The binder covered a largely helical surface of its target, an ESAT-6-like protein from an unclassified Paenibacillus. Aromatic and aliphatic side chains formed a nonpolar patch on this surface, with acidic, basic and small polar residues around it. No binding was measured; every structure was predicted, and every outcome was inferred from those predictions.

Target sequence: MATSSEVYDAANQLDRIAGRLQQEADAFNRKRGSIVSAVKDLGDMSVDNDWSKAYSSMRSLVSELNKAVQNARRYGDQLLSQEQAQRRQRA

Starting binder sequence: MSARERRRRLLRLFRNELREIEDRMFGGVDDDDDDDDGDDVRRERRKAKSAFRKVIDRLERLAERA

Predicted complex (target, then binder):
Amino acid sequence: MATSSEVYDAANQLDRIAGRLQQEADAFNRKRGSIVSAVKDLGDMSVDNDWSKAYSSMRSLVSELNKAVQNARRYGDQLLSQEQAQRRQRA
Amino acid sequence: MSARERRRRLLRLFRNELREIEDRMFGGVDDDDDDDDGDDVRRERRKAKSAFRKVIDRLERLAERA
Repeated sequence: MATSSEVYDAANQLDRIAGRLQQEADAFNRKRGSIVSAVKDLGDMSVDNDWSKAYSSMRSLVSELNKAVQNARRYGDQLLSQEQAQRRQRA
Repeated sequence: MSARERRRRLLRLFRNELREIEDRMFGGVDDDDDDDDGDDVRRERRKAKSAFRKVIDRLERLAERA
């Protein structure tokens, strides 16, 4: 059974991962204009569509990670309350 | 240097930069070890990785055609 401290540590690690992925998604999206411009005269609409879909999927991943962080912290709060109640029973 | 050659070099530069982003975002740990389809984070990670790879493959094909 995990302690509240272990759960908070996992949540903080997930939060750092989500932040890193958000930065990478933003860097990826900043390149979109340059790539579309580079292939404009080829008439290829597939690059822009694939780019939009990839960026949307990256944002969905970050959103799910943020939800997991919030849920983990909520679980940590529940464990902390139980741990504090147990300490009072033993005192 | 020709416009066609410049475009080819630019597309390959972007492909290489995207490969580096892919490694930072999805590389390292093999996610096949967690075969639980109920995990929303893992499923979204697989979707994002697949969509990202399609962009990389598209850039490579365009660079070959340039």

The 66-residue minibinder laid two helices against the target. Helix 1 ran along target residues L21 to L42, while helix 2 mainly covered D44 to L65, and both reached target F28 and W51. All mutations were made in the binder. Each design was built on and compared with the reference, the best design up to that point, beginning with the starting sequence.

## Design 1: F14Y

F14Y was strongly favored by the calculation. In helix 1, phenylalanine had rested against target S34 and I35. Tyrosine kept these contacts and also reached target K31, while binder L59 gained contact with target W51. A ring with a polar tip may have suited this partly polar site. This design became the reference.

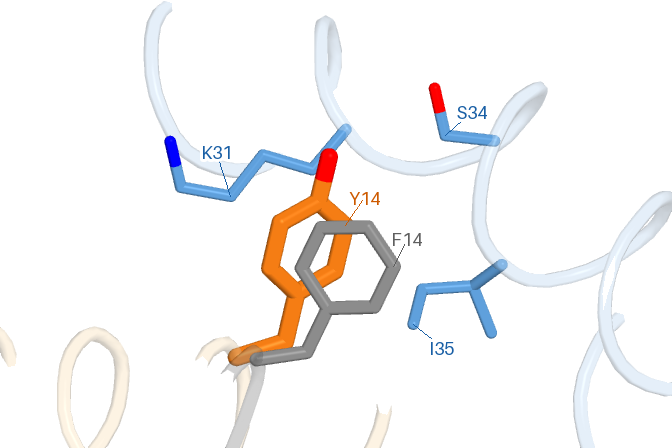
F14Y is shown with target K31, S34 and I35, with the old side chain in gray, the new one in orange and target residues in blue. Here and below, any dashes link polar atoms that lie close in one sampled model; some don't hold up in repeat predictions, and the text doesn't count them.

## Design 2: E44K and A51D

Together, E44K and A51D in helix 2 were expected to help. E44 had lain against target L61 and the similarly charged E64; lysine retained both neighbors, forming a salt bridge to E64 and a hydrogen bond to target S60. D51 kept alanine's contact with target A54 and added a hydrogen bond to S57. Binder I21 also met target F28. Either mutation could have supplied the gain, and both were carried forward.

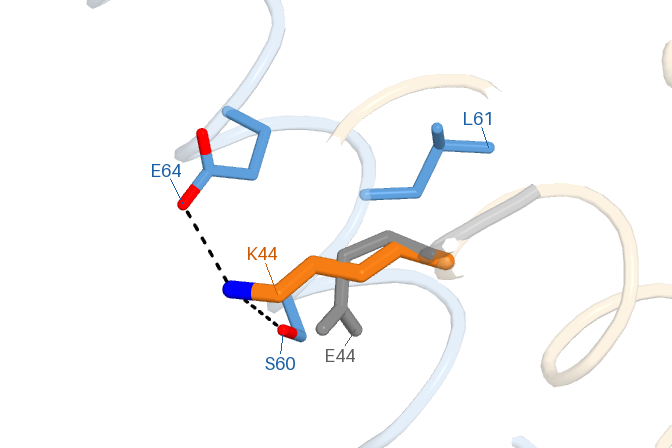
E44K is shown with target S60, L61 and E64.

## Design 3: D40K

D40K left predicted binding about the same. The helix 2 aspartate had sat close to the like charge of target E64. Lysine removed that pairing and stayed in contact, but formed no salt bridge. The reference was retained.

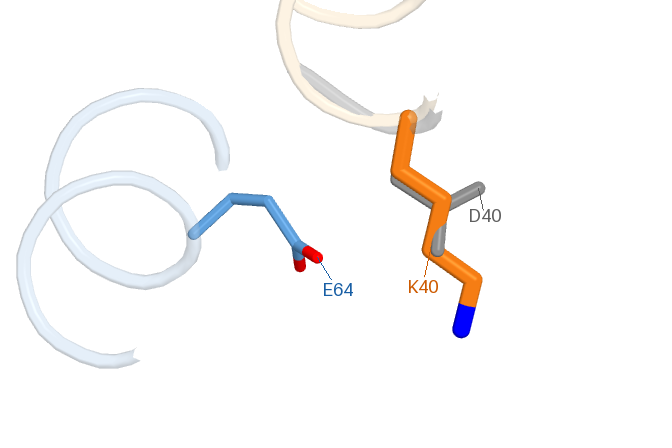
D40K is shown beside target E64.

## Design 4: L18A and D51E

With L18A and D51E, the design was much less likely to bind, by the model. L18 in helix 1 had touched target F28 and W51, whereas alanine made no consistent contact. E51 lay against target K53, A54 and S57 without aspartate's hydrogen bond to S57. Uncovering the aromatic patch was a plausible cost, although the mutations were not separated. Neither was kept.

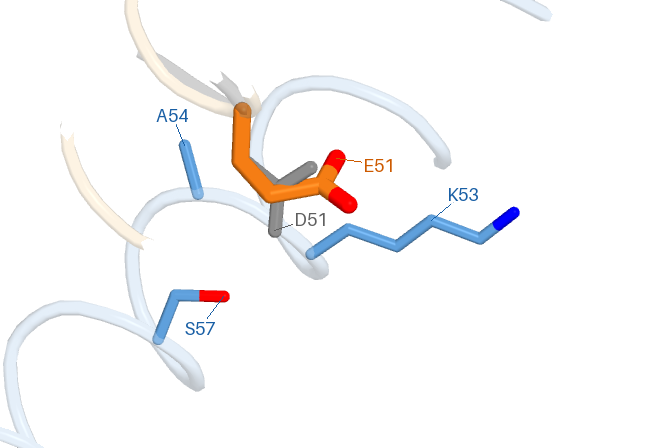
D51E is shown with target K53, A54 and S57.

## Design 5: R24L and L62M

The calculation strongly disfavored R24L with L62M. Binder R24 in helix 1 had formed a salt bridge with target E24, and leucine lost all lasting contact there. In helix 2, M62 kept target V47 but exchanged D44 for V39. Packing also lapsed between binder E17 and target K31, and between binder I21 and target F28. The lost charge pair may have contributed, but its effect was not isolated. The reference stood.

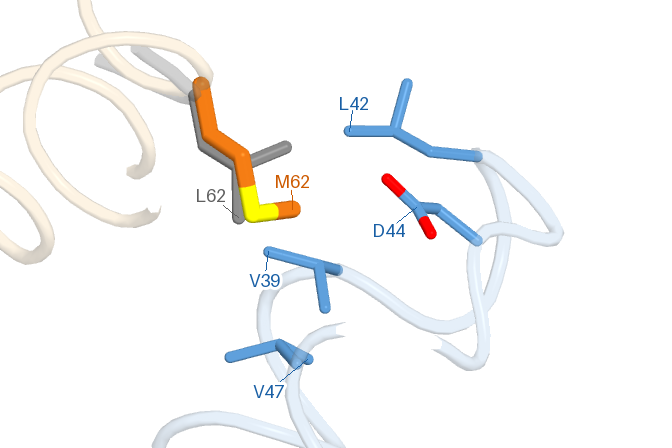
L62M is shown with target V39, L42, D44 and V47.

## Design 6: V55H

V55H was expected to hurt considerably. Valine in helix 2 had fitted against target F28, D50 and W51; histidine kept these neighbors and added V47. Elsewhere, binder L18 lost target W51, binder Y14 lost target S34, and binder L11 shifted from target V39 to A38. A larger, polar ring probably fitted the nonpolar center poorly and disturbed helix 1, despite added contacts along helix 2. The mutation was dropped.

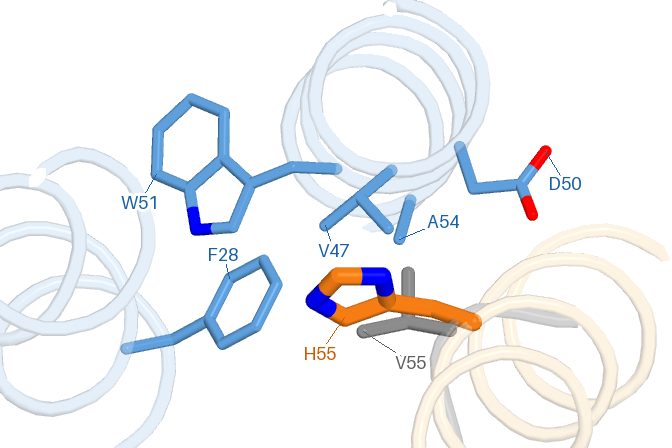
V55H is shown with target F28, V47, D50, W51 and A54.

## Design 7: L18V and R58S

L18V with R58S was disfavored by the calculation. V18 still touched target F28 and W51. In helix 2, S58 kept target V47 but lost S46, and a hydrogen bond replaced arginine's salt bridge to target D50. Binder R24 and A48 also lost packing against target E24 and M58, respectively. Either shorter side chain could have loosened the fit, and neither was retained.

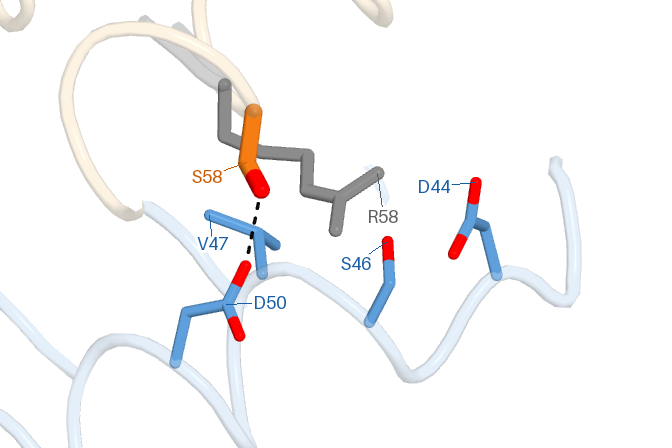
R58S is shown with target D44, S46, V47 and D50.

## Design 8: F52L and V55I

F52L and V55I made the design more likely to bind, by the model. Both helix 2 positions kept their target partners: F28 and M58 for L52, and F28, D50 and W51 for I55. Binder L18 gained target I35, binder I21 gained target K31, and binder L11 moved from target V39 to L42. Binder Y14 and D51 lost packing against target K31 and S57, respectively. Redistributing nonpolar bulk may have improved the central fit, though neither mutation could be credited alone. This design became the reference.

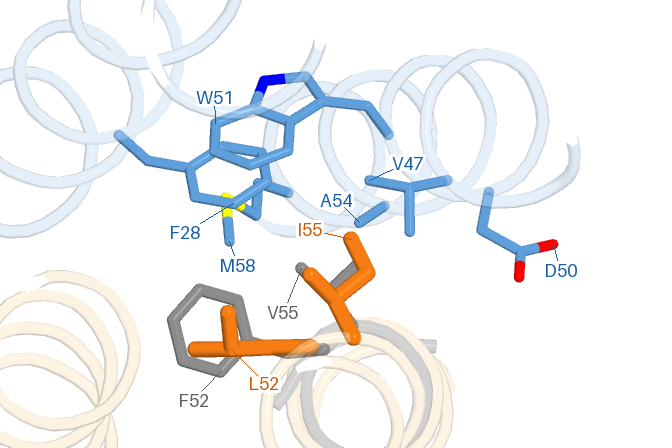
V55I and F52L are shown with target F28, V47, D50, W51, A54 and M58.

## Design 9: K44V and K54L

The calculation was indifferent to K44V with K54L. V44 still touched target S60 and L61 but lost the hydrogen bond to S60 and the salt bridge to E64. Further along helix 2, L54 only grazed target D50, with which lysine had formed a salt bridge. These charge pairs therefore appeared dispensable. The reference was unchanged.

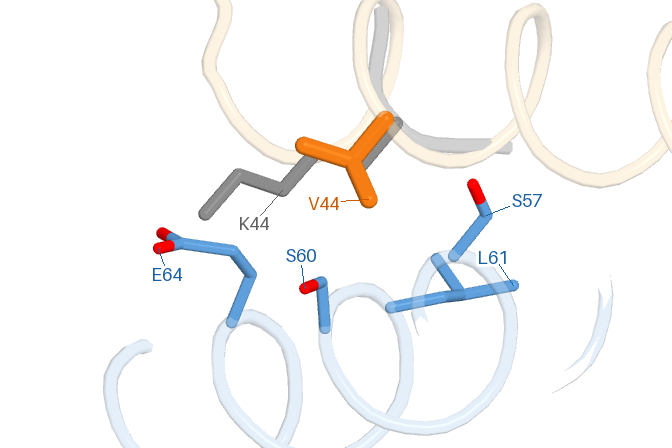
K44V is shown with target S57, S60, L61 and E64.

## Design 10: R7K and D40K

R7K with D40K was expected neither to help nor to hurt. In helix 1, K7 preserved arginine's contact with target L42 and added a salt bridge to D41. K40 again removed the like charge beside target E64. The contacts did not explain why better charge matching brought no gain, and neither mutation was kept.

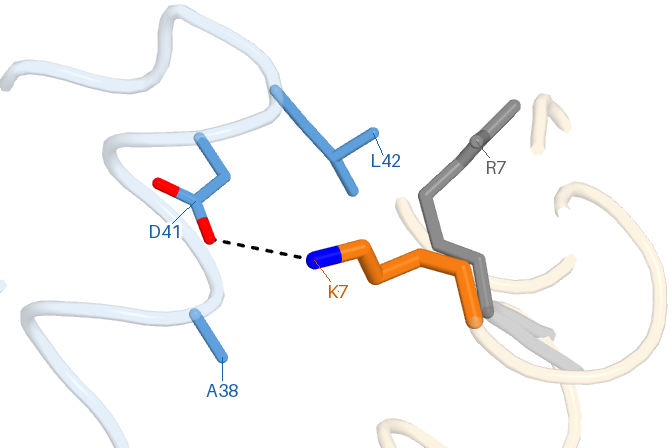
R7K is shown with target A38, D41 and L42.

## Design 11: R7K

On its own, R7K was neither favored nor disfavored. Lysine again touched target L42, as arginine had, and paired with target D41. This argued against D40K having masked a benefit in the preceding design. The reference kept R7.

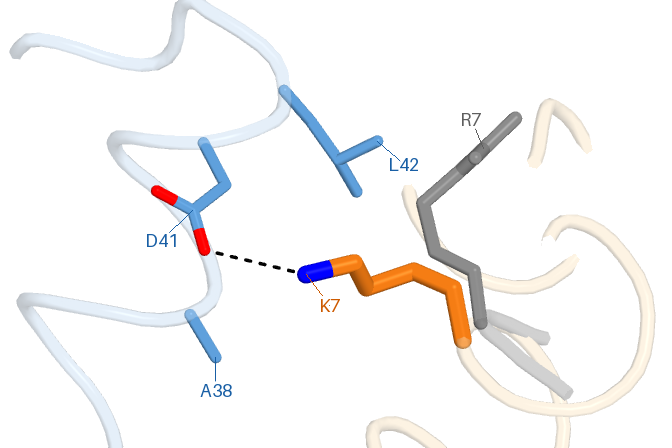
R7K is shown near target A38, D41 and L42.

## Design 12: D36L

D36L left the design about as likely to bind, by the model. The aspartate, in the loop between the binder's helices, had no persistent target partner, and leucine only brushed target L14. Such a marginal contact probably buried little surface. The mutation was not carried forward.

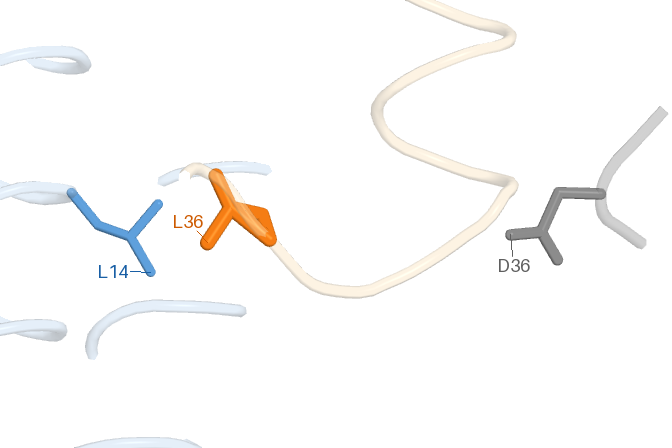
D36L is shown with target L14, with the old binder laid onto the new pose.

## Design 13: R7K and A66L

Combining R7K with A66L made no appreciable difference to the calculation. K7 retained target L42 and added a salt bridge to D41 and a hydrogen bond to the backbone of A38. At the binder's C terminus, L66 reached target L42, where alanine had made no regular contact. These additions may have been too peripheral to matter, and the reference stood.

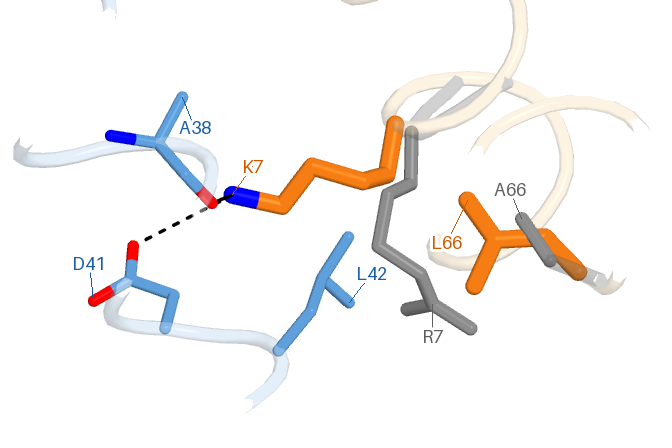
R7K and A66L are shown with target A38, D41 and L42.

## Design 14: R7K and L62K

R7K with L62K was predicted to be neutral. K7 repeated the contacts of the preceding design. K62 kept leucine's neighbors, target V39 and D44, while reaching L42 and forming a salt bridge to D44. Binder I21 gained target A27 and binder R58 hydrogen-bonded to target S46, but binder L11 lost target L42. At position 62, lysine's long aliphatic stem may have stood in for leucine. Neither mutation was adopted.

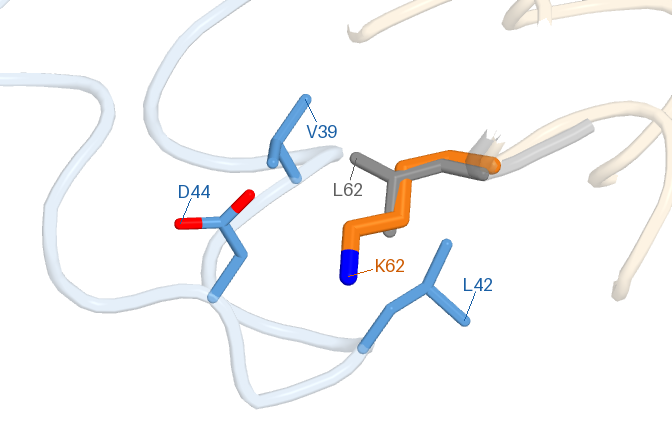
L62K is shown with target V39, L42 and D44.

## Design 15: E17Q and D40K

Modelled binding was essentially unchanged by E17Q with D40K. In helix 1, Q17 stayed against target K31, replacing glutamate's salt bridge with a hydrogen bond, while K40 remained beside target E64. A neutral polar partner thus seemed adequate for K31. The reference was retained.

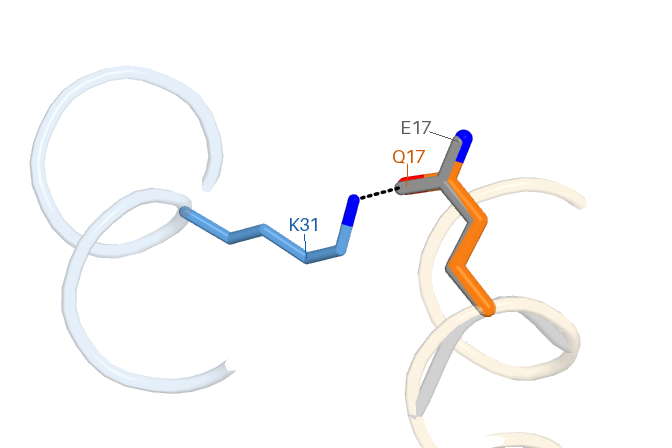
E17Q is shown beside target K31.

## Design 16: D36L and D40K

D36L with D40K was expected to have little effect. Like aspartate, leucine at loop position 36 found no stable partner on the target. K40 removed the like charge near target E64, once more suggesting that any repulsion there cost little. Both mutations were set aside.

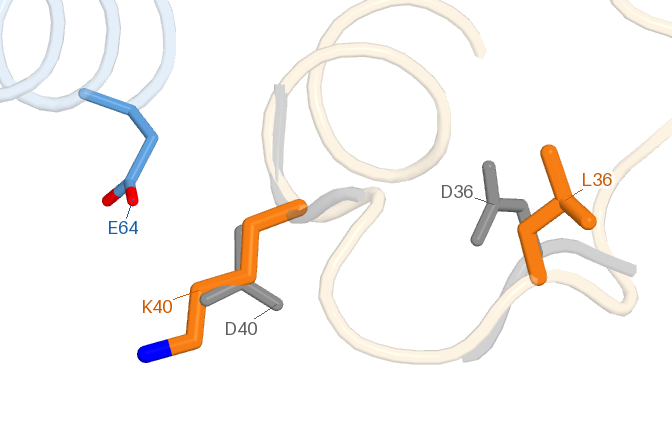
D40K and D36L are shown with target E64.

## Design 17: K44Y and A48Q

K44Y with A48Q was heavily disfavored by the calculation. Y44 touched target S60 and L61 but lacked lysine's polar bonds to S60 and E64. A48 in helix 2 had sat against target S57 and M58; glutamine added L61 and a hydrogen bond to the S57 backbone. Binder D40 and V41 both lost contact with target E64. Because design 9 had tolerated losing the K44 bonds, crowding by one or both larger residues seemed the likelier cause. Neither was kept.

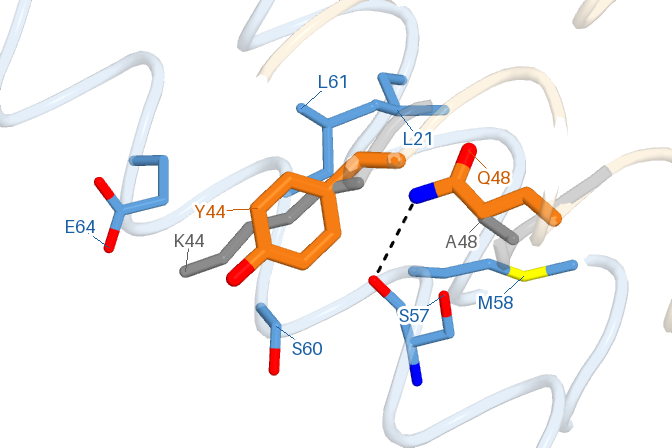
K44Y and A48Q are shown with target L21, S57, M58, S60, L61 and E64.

## Design 18: K44Q and D51S

With K44Q and D51S, binding was about as likely as before, by the model. Q44 remained against target S60, L61 and E64 without lysine's hydrogen bond or salt bridge. S51 kept target A54 but lost the hydrogen bond to S57. These polar bonds were apparently not required, and the reference was unchanged.

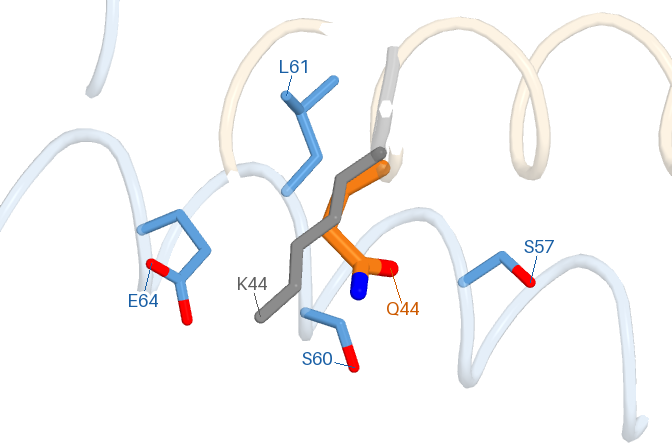
K44Q is shown with target S57, S60, L61 and E64.

## Final design and target preferences

Design 8 was the best overall. It carried F14Y, E44K, A51D, F52L and V55I, had a confidently predicted interface, and was much more likely to bind than the starting design, by the model.

Final binder sequence: MSARERRRRLLRLYRNELREIEDRMFGGVDDDDDDDDGDDVRRKRRKAKSDLRKIIDRLERLAERA

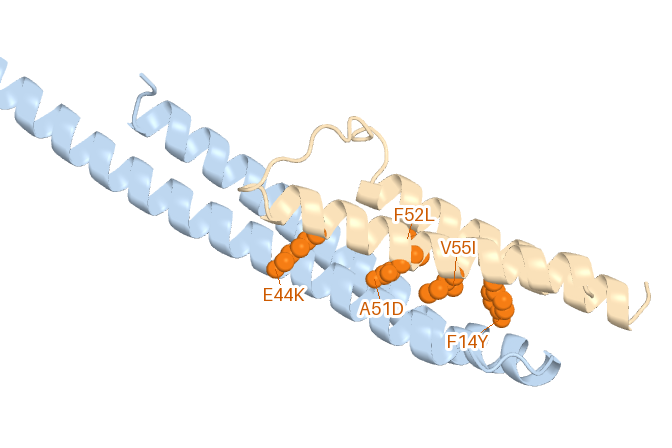
The whole final complex is shown with the target in pale blue, the binder in pale orange and side chains that differ from the start as orange spheres.

The predictions favored nonpolar side chains over target F28, I35, W51 and M58, supplied by binder L18, I21, M25, L52, I55 and L59. Tyrosine at binder position 14, beside target S34 and I35, gave the only gain traceable to a single mutation. Leucine at 52 with isoleucine at 55 was favored as a pair, as was lysine at 44 with aspartate at 51, although the latter positions also accepted some neutral residues. Binder R24 and R58 faced acidic target residues and appeared worth preserving, with the caveat that each was replaced only alongside another mutation.

The substitutions tried at binder positions 7, 17, 36, 40, 54 and 66 brought no predicted gain, even when they added a salt bridge. The predictions argued most directly against histidine at binder position 55. From paired mutations, they also cautioned against shortening binder L18, removing R24 or R58, and adding bulk at 44 and 48. Overall, they favored a closely fitted aliphatic center, flanked by tyrosine at 14, a small residue at 48 and long basic side chains at 24 and 58.